# Tuning a minibinder against shikimate kinase

The target was shikimate kinase from Mycoplasmatota.

Target sequence: MTNLINIFGSSGSGSTTLAKEISNKYDYYHIDVDDVLWEKTDPPFTSRRSDIKAREYLLKELLGKNKVVISGSLVGFGDDIKKDINLFVFINLDIETRIKRIEIRERERFGKRVLPGGDLYQKHMDFLEWVSNYETNPEYIRSRKQHLLWLEGVKCPVLKVTEELSINELMALVKPFI

Starting minibinder: YGLAVEAGRRGNKPRQAVDVIDPDTGEVLLKIRAVTTDQVARVRDASDSLDELRALAAEFEALQ

Predicted structure:
């Protein structure tokens, strides 16, 4: 029985969507790493917890939970629980696919505000650049290299998804390990 | 034995490849290519027997 799952990948990979589906179908408690790393503020993503405090928050969230799915990368603050993870899912999609998904999602959410002339256009473009840096950043910063190295030497099953799959196809891939 | 599964597509169906890994050294001992989700479940069930994993790999290769 798999008690602790970590699903991760760069923005636009769909890791939170898959984690929510696993949570709904198999009754896993869902922890979103964004909630672990960032204090709840207005606006959001303003006050990042230190790695020590993020680790403490994560351990509190895990306490007393039988089945947990964590969406997002644990690198840097979750190293201590890495050995306790029973399934890793790395959604490793190419940058064009991820950018397309992000553009669609932000256009649906914000409309013309993310287009040239809109008040969120520059923030949208800055975010796309940050997402693109995943491709070229070295292993000590959020990157494809960092995530691939994170997975070296793990003892549990690792699923790497390299092509765009539907939510139903992804759920079928995880089923043998749940 | 460790299992590293890589998932992609062949035609309209998801296809997977499984690396069987020595848990002590990290060495890839066996590569099982072009498997279905049902075949991955059989690999999972055999994951503590390298002889059985090799037999499955041969069986799946013959089905290609």
């Amino acid at each position: 029985m798999t008690n602790l799952i970590n699903i991760f990948g760069s923005s636009g990979s769909g890791s939170t969507t898959l984690a929510k589906e696993i949570s709904n179908k198999y009754d896993y408690y869902h922890i979103d790493v964004d909630d672990v790393l960032w204090e709840k503020t207005d606006p959001p993503f303003t006050s990042r917890r230190s790695d020590i405090k993020a680790r403490e928050y994560l351990l509190k969230e895990l306490l007393g939970k039988n089945k947990v799915v964590i969406s997002g990368s644990l690198v840097g603050f979750g190293d201590d629980i890495k050995k306790d993870i029973n399934l890793f899912v790395f959604i490793n999609l190419d940058i064009e696919t991820r950018i397309k998904r992000i553009e669609i999602r932000e256009r649906e959410r914000f409309g013309k505000r993310v287009l040239p002339g809109g008040d969120l256009y520059q923030k949208h473009m800055d975010f796309l650049e940050w997402v693109s840096n995943y491709e070229t950043n070295p292993e000590y910063i959020r990157s494809r290299k960092q995530h691939l190295l994170w997975l070296e030497g793990v003892k549990c099953p690792v699923l790497k998804v390299t092509e765009e799959l539907s939510i139903n196809e992804l759920m079928a891939l995880v089923k043998p390990f749940i | 034995y460790g299992l590293a599964v890589e998932a992609g597509r062949r035609g309209n169906k998801p296809r997977q490849a499984v690396d069987v890994i020595d848990p002590d050294t990290g060495e890839v001992l066996l590569k099982i290519r072009a498997v279905t989700t049902d075949q991955v479940a059989r690999v999972r069930d055999a994951s503590d027997s390298l002889d059985e994993l090799r037999a499955l790999a041969a069986e799946f290769e013959a089905l290609q």

All structures and effects on binding described here come from computational prediction, not from laboratory measurement.

## 1. A4->H

The mutation A4->H was predicted to improve binding over the starting design, the initial reference. Position 4 sat in the binder's first strand, which paired backbone to backbone with the target strand running through V158 and K160. Alanine had only grazed the target's V158. Histidine packed against it and hydrogen-bonded to the backbone of target V154, so the longer, polar side chain probably helped by reaching surface that a methyl group could not. This mutant became the reference.

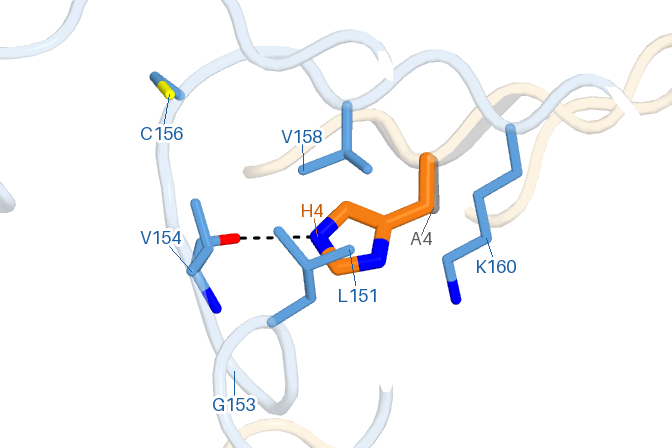
A4->H near target V154, C156 and V158, with the old side chain in gray, the new one in orange and target residues in blue. Throughout, dashed lines are the polar contacts of just the one model drawn; the text follows the consensus of the predictions, so the two can differ.

## 2. E6->F, G8->L and R44->E

Combining E6->F, G8->L and R44->E scored far below the reference. In the first strand, E6 had rested on target T162, while G8 had brushed T162, E163 and L165. R44, in the first helix, had packed against target P176 and F177 and hydrogen-bonded to the P176 backbone. The mutant could not be placed reliably on the target, so neither the added bulk nor the charge reversal could be singled out.

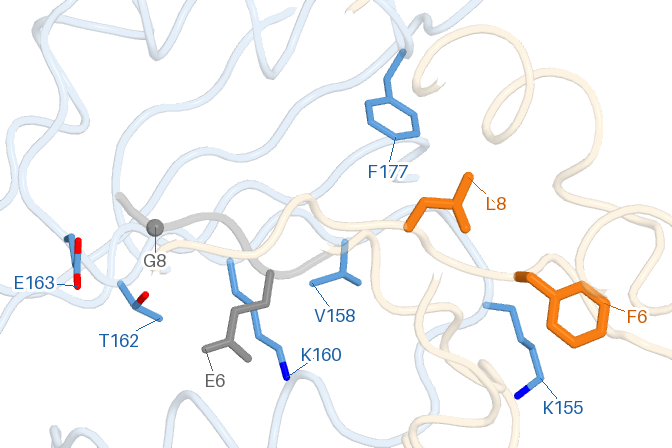
E6->F and G8->L laid onto the earlier design's pose, near target K160, T162 and E163.

## 3. L3->I, P23->E and R44->E

The mutant carrying L3->I, P23->E and R44->E ranked worse than the reference. I3 preserved the strand's backbone pairing with target V158 and added packing on F177. In a binder loop, E23 still touched target K155 but lost the hydrogen bond that proline's backbone had made to it. E44 kept only the F177 contact and, being a carboxylate, could not replace arginine as a donor to the P176 backbone. The two lost bonds may have outweighed the extra packing.

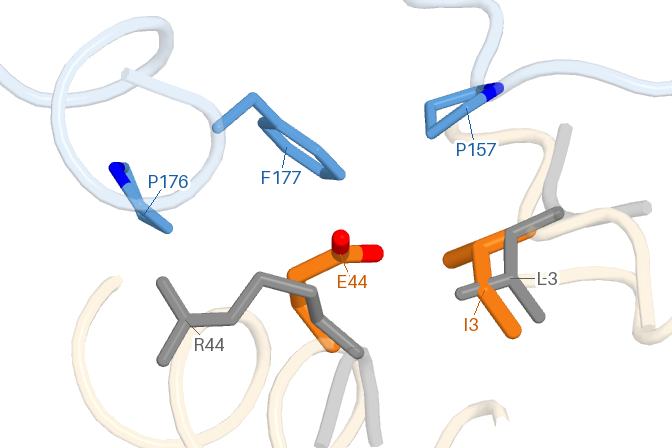
L3->I and R44->E beside target P157, P176 and F177.

## 4. Y1->W, E6->D and T37->M

Together, Y1->W, E6->D and T37->M were predicted to impair binding severely. The binder's terminal Y1 had hardly reached target K155, E6 had lain against T162, and T37 in the first helix had packed on P176. Two side chains grew and one shrank, but with no dependable model of the complex, the cause remained open.

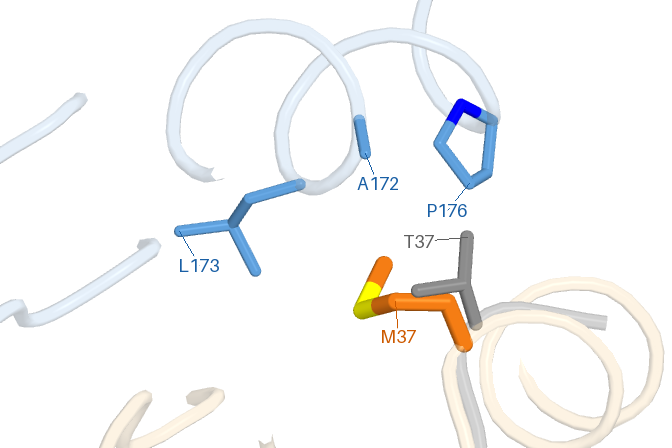
T37->M near target A172, L173 and P176.

## 5. R9->H, P23->D and R44->T

With R9->H, P23->D and R44->T, the design scored below the reference. R9, in the first strand, had formed a salt bridge with target E169, hydrogen-bonded to E163 and E164, and packed on E163 and L165. Histidine is shorter and mostly neutral, so plausibly a poor substitute in that acidic patch. However, the binder's contacts with target K155 and P176 were also at stake, and the mutant's placement was too uncertain to show which survived.

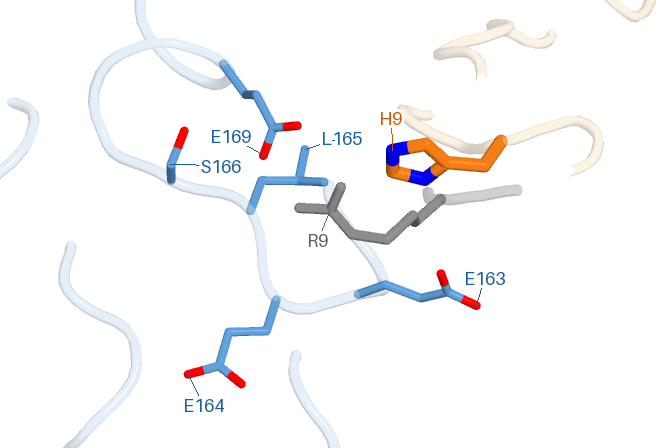
R9->H laid onto the earlier design's pose, near target E163, E164, L165 and E169.

## 6. L3->K

On its own, L3->K ranked far worse than the reference and left the binder without a well-defined position on the target. Leucine's steady contact had been a backbone pairing with target V158, which lysine could in principle also make, so the contacts did not explain the drop. One possibility is that a charged side chain unsettled a hydrophobic spot that supported the binder's strand.

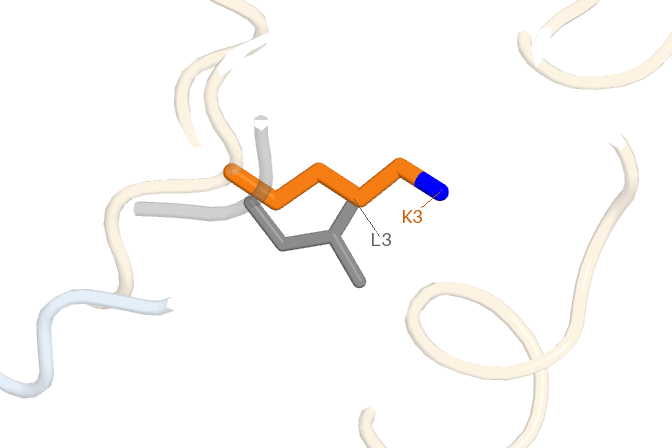
L3->K, with no target residue close enough to be drawn.

## 7. G2->I

G2->I was predicted to improve binding greatly. Glycine, at the start of the first strand, had made only glancing contact with target K155, whereas isoleucine packed against it. Lysine's long hydrocarbon stem suits a nonpolar partner, and a beta-branched residue favors strand geometry much more than glycine does. Both effects may have contributed.

Elsewhere, the binder's A7, T37 and A41 gained packing on target V161, A172 and P176, respectively, while H4 gave up its bond to V154 and R9 and P23 lost some packing. This mutant, now carrying H4 and I2, became the reference.

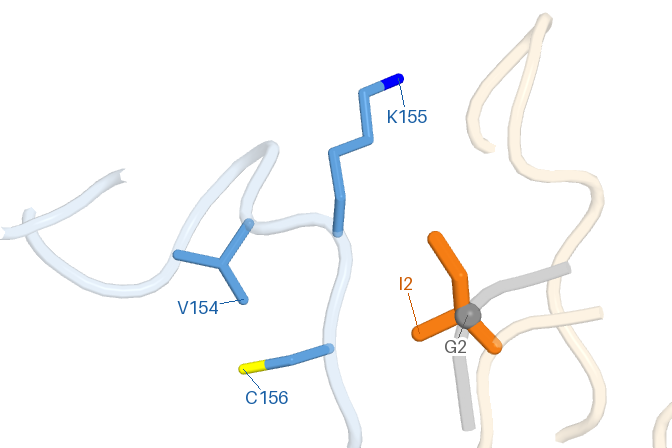
G2->I beside target V154, K155 and C156.

## 8. I2->N

The I2->N mutant scored below the reference. Asparagine still packed on target K155 and even added a hydrogen bond to the V154 backbone, so lost contacts were not the explanation. With glycine and asparagine both trailing isoleucine, hydrophobicity and strand preference appeared to matter more here than an extra polar bond.

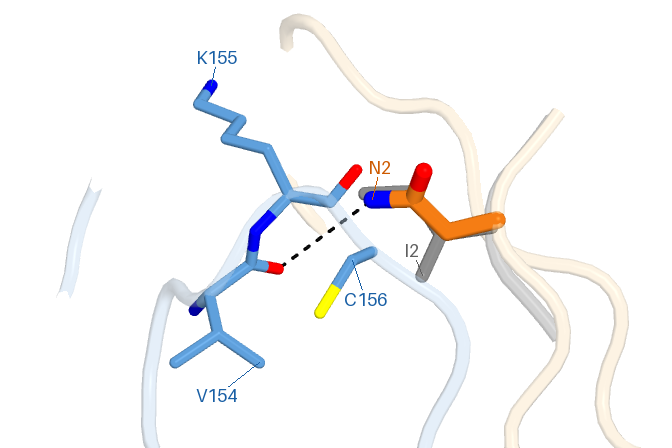
I2->N beside target V154, K155 and C156.

## 9. R44->Y

Introduced alone, R44->Y was predicted to impair binding. Tyrosine retained the packing on target P176 and F177 but dropped the hydrogen bond to the P176 backbone. Arginine offers a flexible stem for packing and a charged tip for meeting a carbonyl at the end of a helix, and the rigid ring apparently filled only the first role.

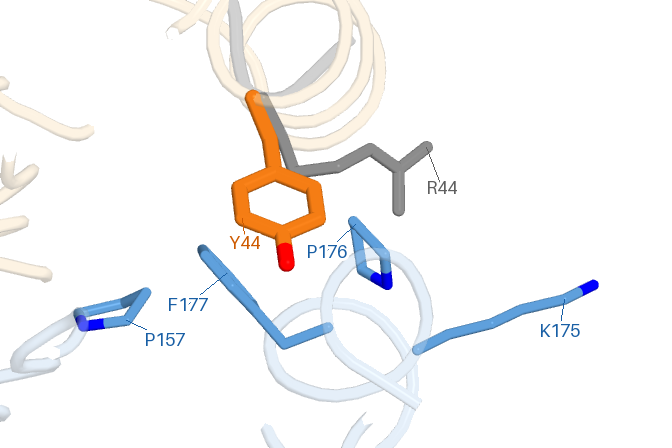
R44->Y near target P157, P176 and F177.

## 10. L3->F, P14->T and R44->Y

The combination of L3->F, P14->T and R44->Y ranked worse than the reference. F3 maintained the backbone pairing with target V158. In the second strand, T14 kept proline's contact with target E169 and added L165. Y44 lay against target P157 and F177, away from P176, and the binder's V40 lost touch with F177. Since R44->Y was already unfavorable alone, this result said little about the other two mutations.

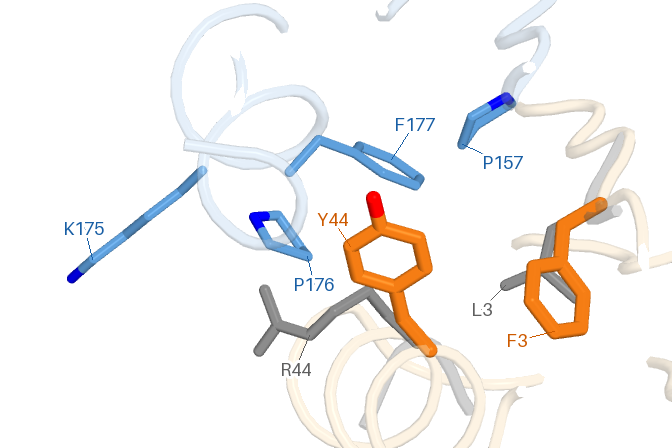
R44->Y and L3->F near target P157, P176 and F177.

## 11. P23->S

P23->S left predicted binding essentially unchanged. Serine made the same hydrogen bond from its backbone to target K155 as proline had, which suggested that this loop contact did not depend on the ring. The binder's L3 also picked up packing on target F177, with no evident benefit. The reference kept its proline.

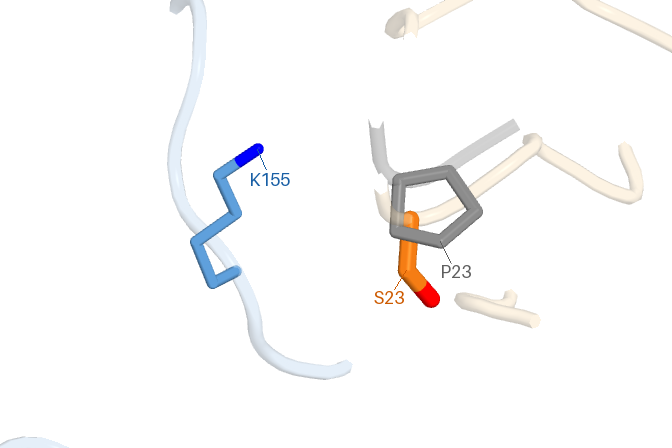
P23->S beside target K155.

## 12. R9->F

R9->F scored far below the reference. Arginine had paired with the charge of target E169, donated a hydrogen bond to the E164 backbone and packed on L165. Phenylalanine merely rested on E163, and the binder's P14 and T37 lost their contacts with target E169 and A172. This single mutation pointed strongly to a need for a long, positive hydrogen-bond donor among these glutamates.

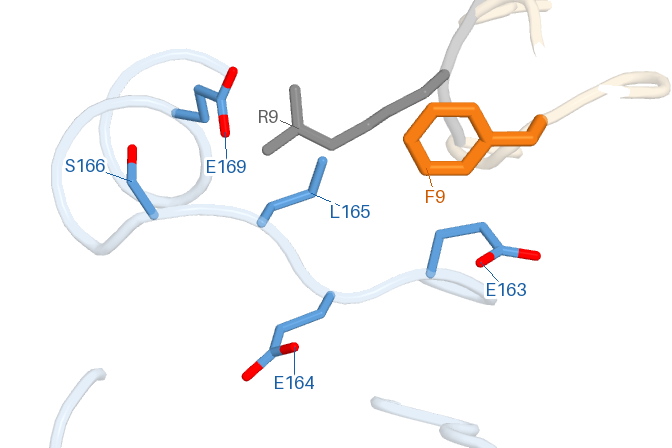
R9->F near target E163, E164, L165 and E169.

## 13. V5->I, R9->Y and R44->N

V5->I, R9->Y and R44->N together were predicted to impair binding sharply. I5, in the middle of the first strand, kept the backbone pairing and the packing on target L159, and also reached F177. N44 preserved the bond to the target's P176 backbone but no longer packed on that residue. Y9 packed on target E163 and L165 and hydrogen-bonded to E169, but lost the salt bridge and the E164 bond. Given the R9->F result, losing that arginine was the likeliest cause, though it was not isolated here.

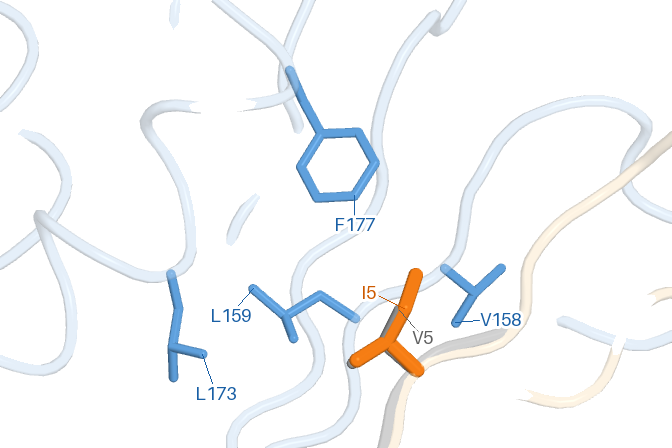
V5->I near target V158, L159, L173 and F177.

## 14. H4->N, Q16->Y and L53->M

The mutant with H4->N, Q16->Y and L53->M ranked better than the reference. Asparagine kept histidine's packing on target V158 and added a hydrogen bond to its backbone. In the second strand, Y16 packed on target L173 as glutamine had, offering the leucine a broader nonpolar face. Position 53, in the second helix, had no lasting contact with the target before or after.

The binder's L3 and R9 gained packing on target F177 and E163, while A7 lost it on V161 and L173. No one mutation could take the credit, and all three passed into the new reference.

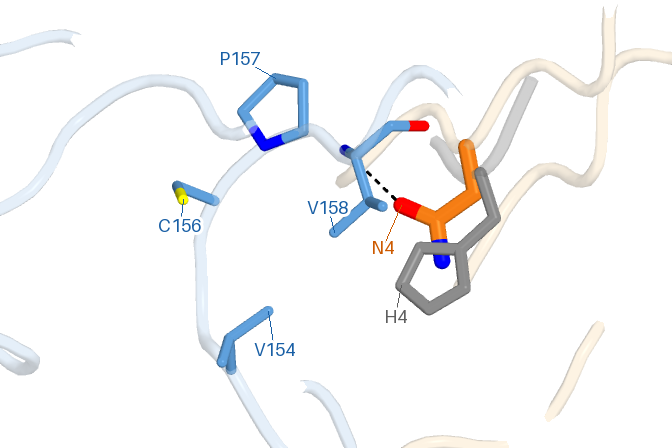
H4->N near target V154, C156, P157 and V158.

## 15. N4->D

N4->D ranked far worse than the reference. Aspartate formed a salt bridge with target K160 but gave up both the packing on V158 and the hydrogen bond to its backbone, and the binder's V5 lost contact with target F177. Aspartate has nearly the shape of asparagine but cannot donate a side-chain hydrogen bond. An exposed charge pair was probably poor compensation for a close fit against the target strand.

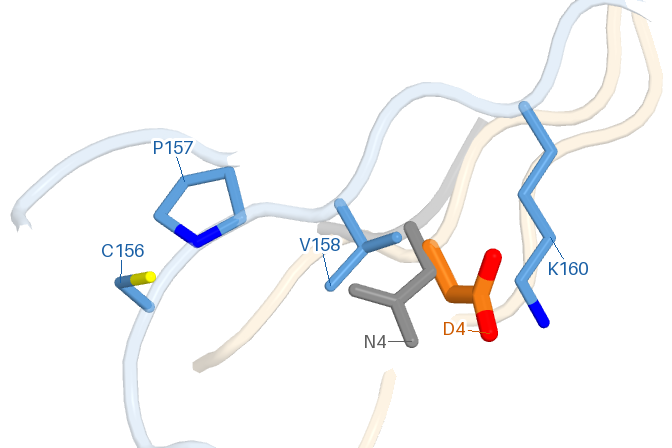
N4->D near target C156, P157, V158 and K160.

## What this target wants from a binder

The best design was the mutant from step 14, which carried G2->I, A4->N, Q16->Y and L53->M. It ranked far better than the starting design, with a confidently predicted interface.

Final minibinder: YILNVEAGRRGNKPRYAVDVIDPDTGEVLLKIRAVTTDQVARVRDASDSLDEMRALAAEFEALQ

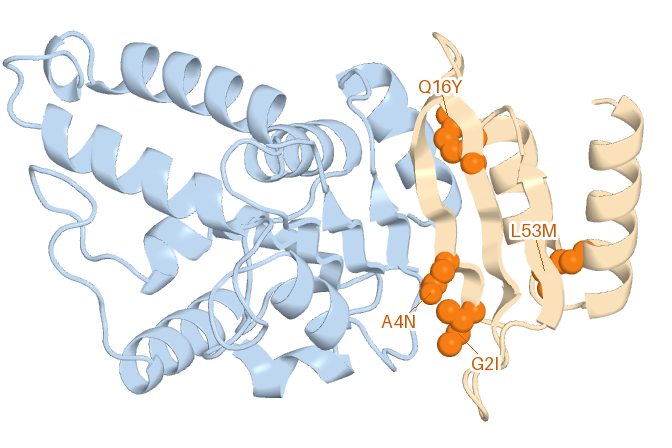
The final complex, with the target in pale blue, the binder in pale orange and the side chains that differ from the start as orange spheres.

The predictions favored a binder built around strand pairing, with the backbones of V5 and A7 bonded to target V158, K160 and T162. Along that binder strand, they favored a branched hydrophobic residue at position 2 against target K155 and C156, and leucine at position 3 near F177. Position 4 did best with a neutral hydrogen-bond donor lying on target V158, and position 9 with arginine reaching E169 and the E164 backbone.

Beside the strand, the binder's Y16, T37, V40, A41 and R44 covered the largely nonpolar target helix surface of A172, L173, P176 and F177. Arginine beat tyrosine at position 44, although its hydrogen bond was absent from the final model. Loop position 23 reached target K155 through its backbone and tolerated serine.

The predictions argued against glycine or asparagine at binder position 2, lysine at 3, aspartate at 4, and aromatic replacements for either R9 or R44. They also showed that a new hydrogen bond or salt bridge did not guarantee a better design when it came at the cost of a well-fitting side chain.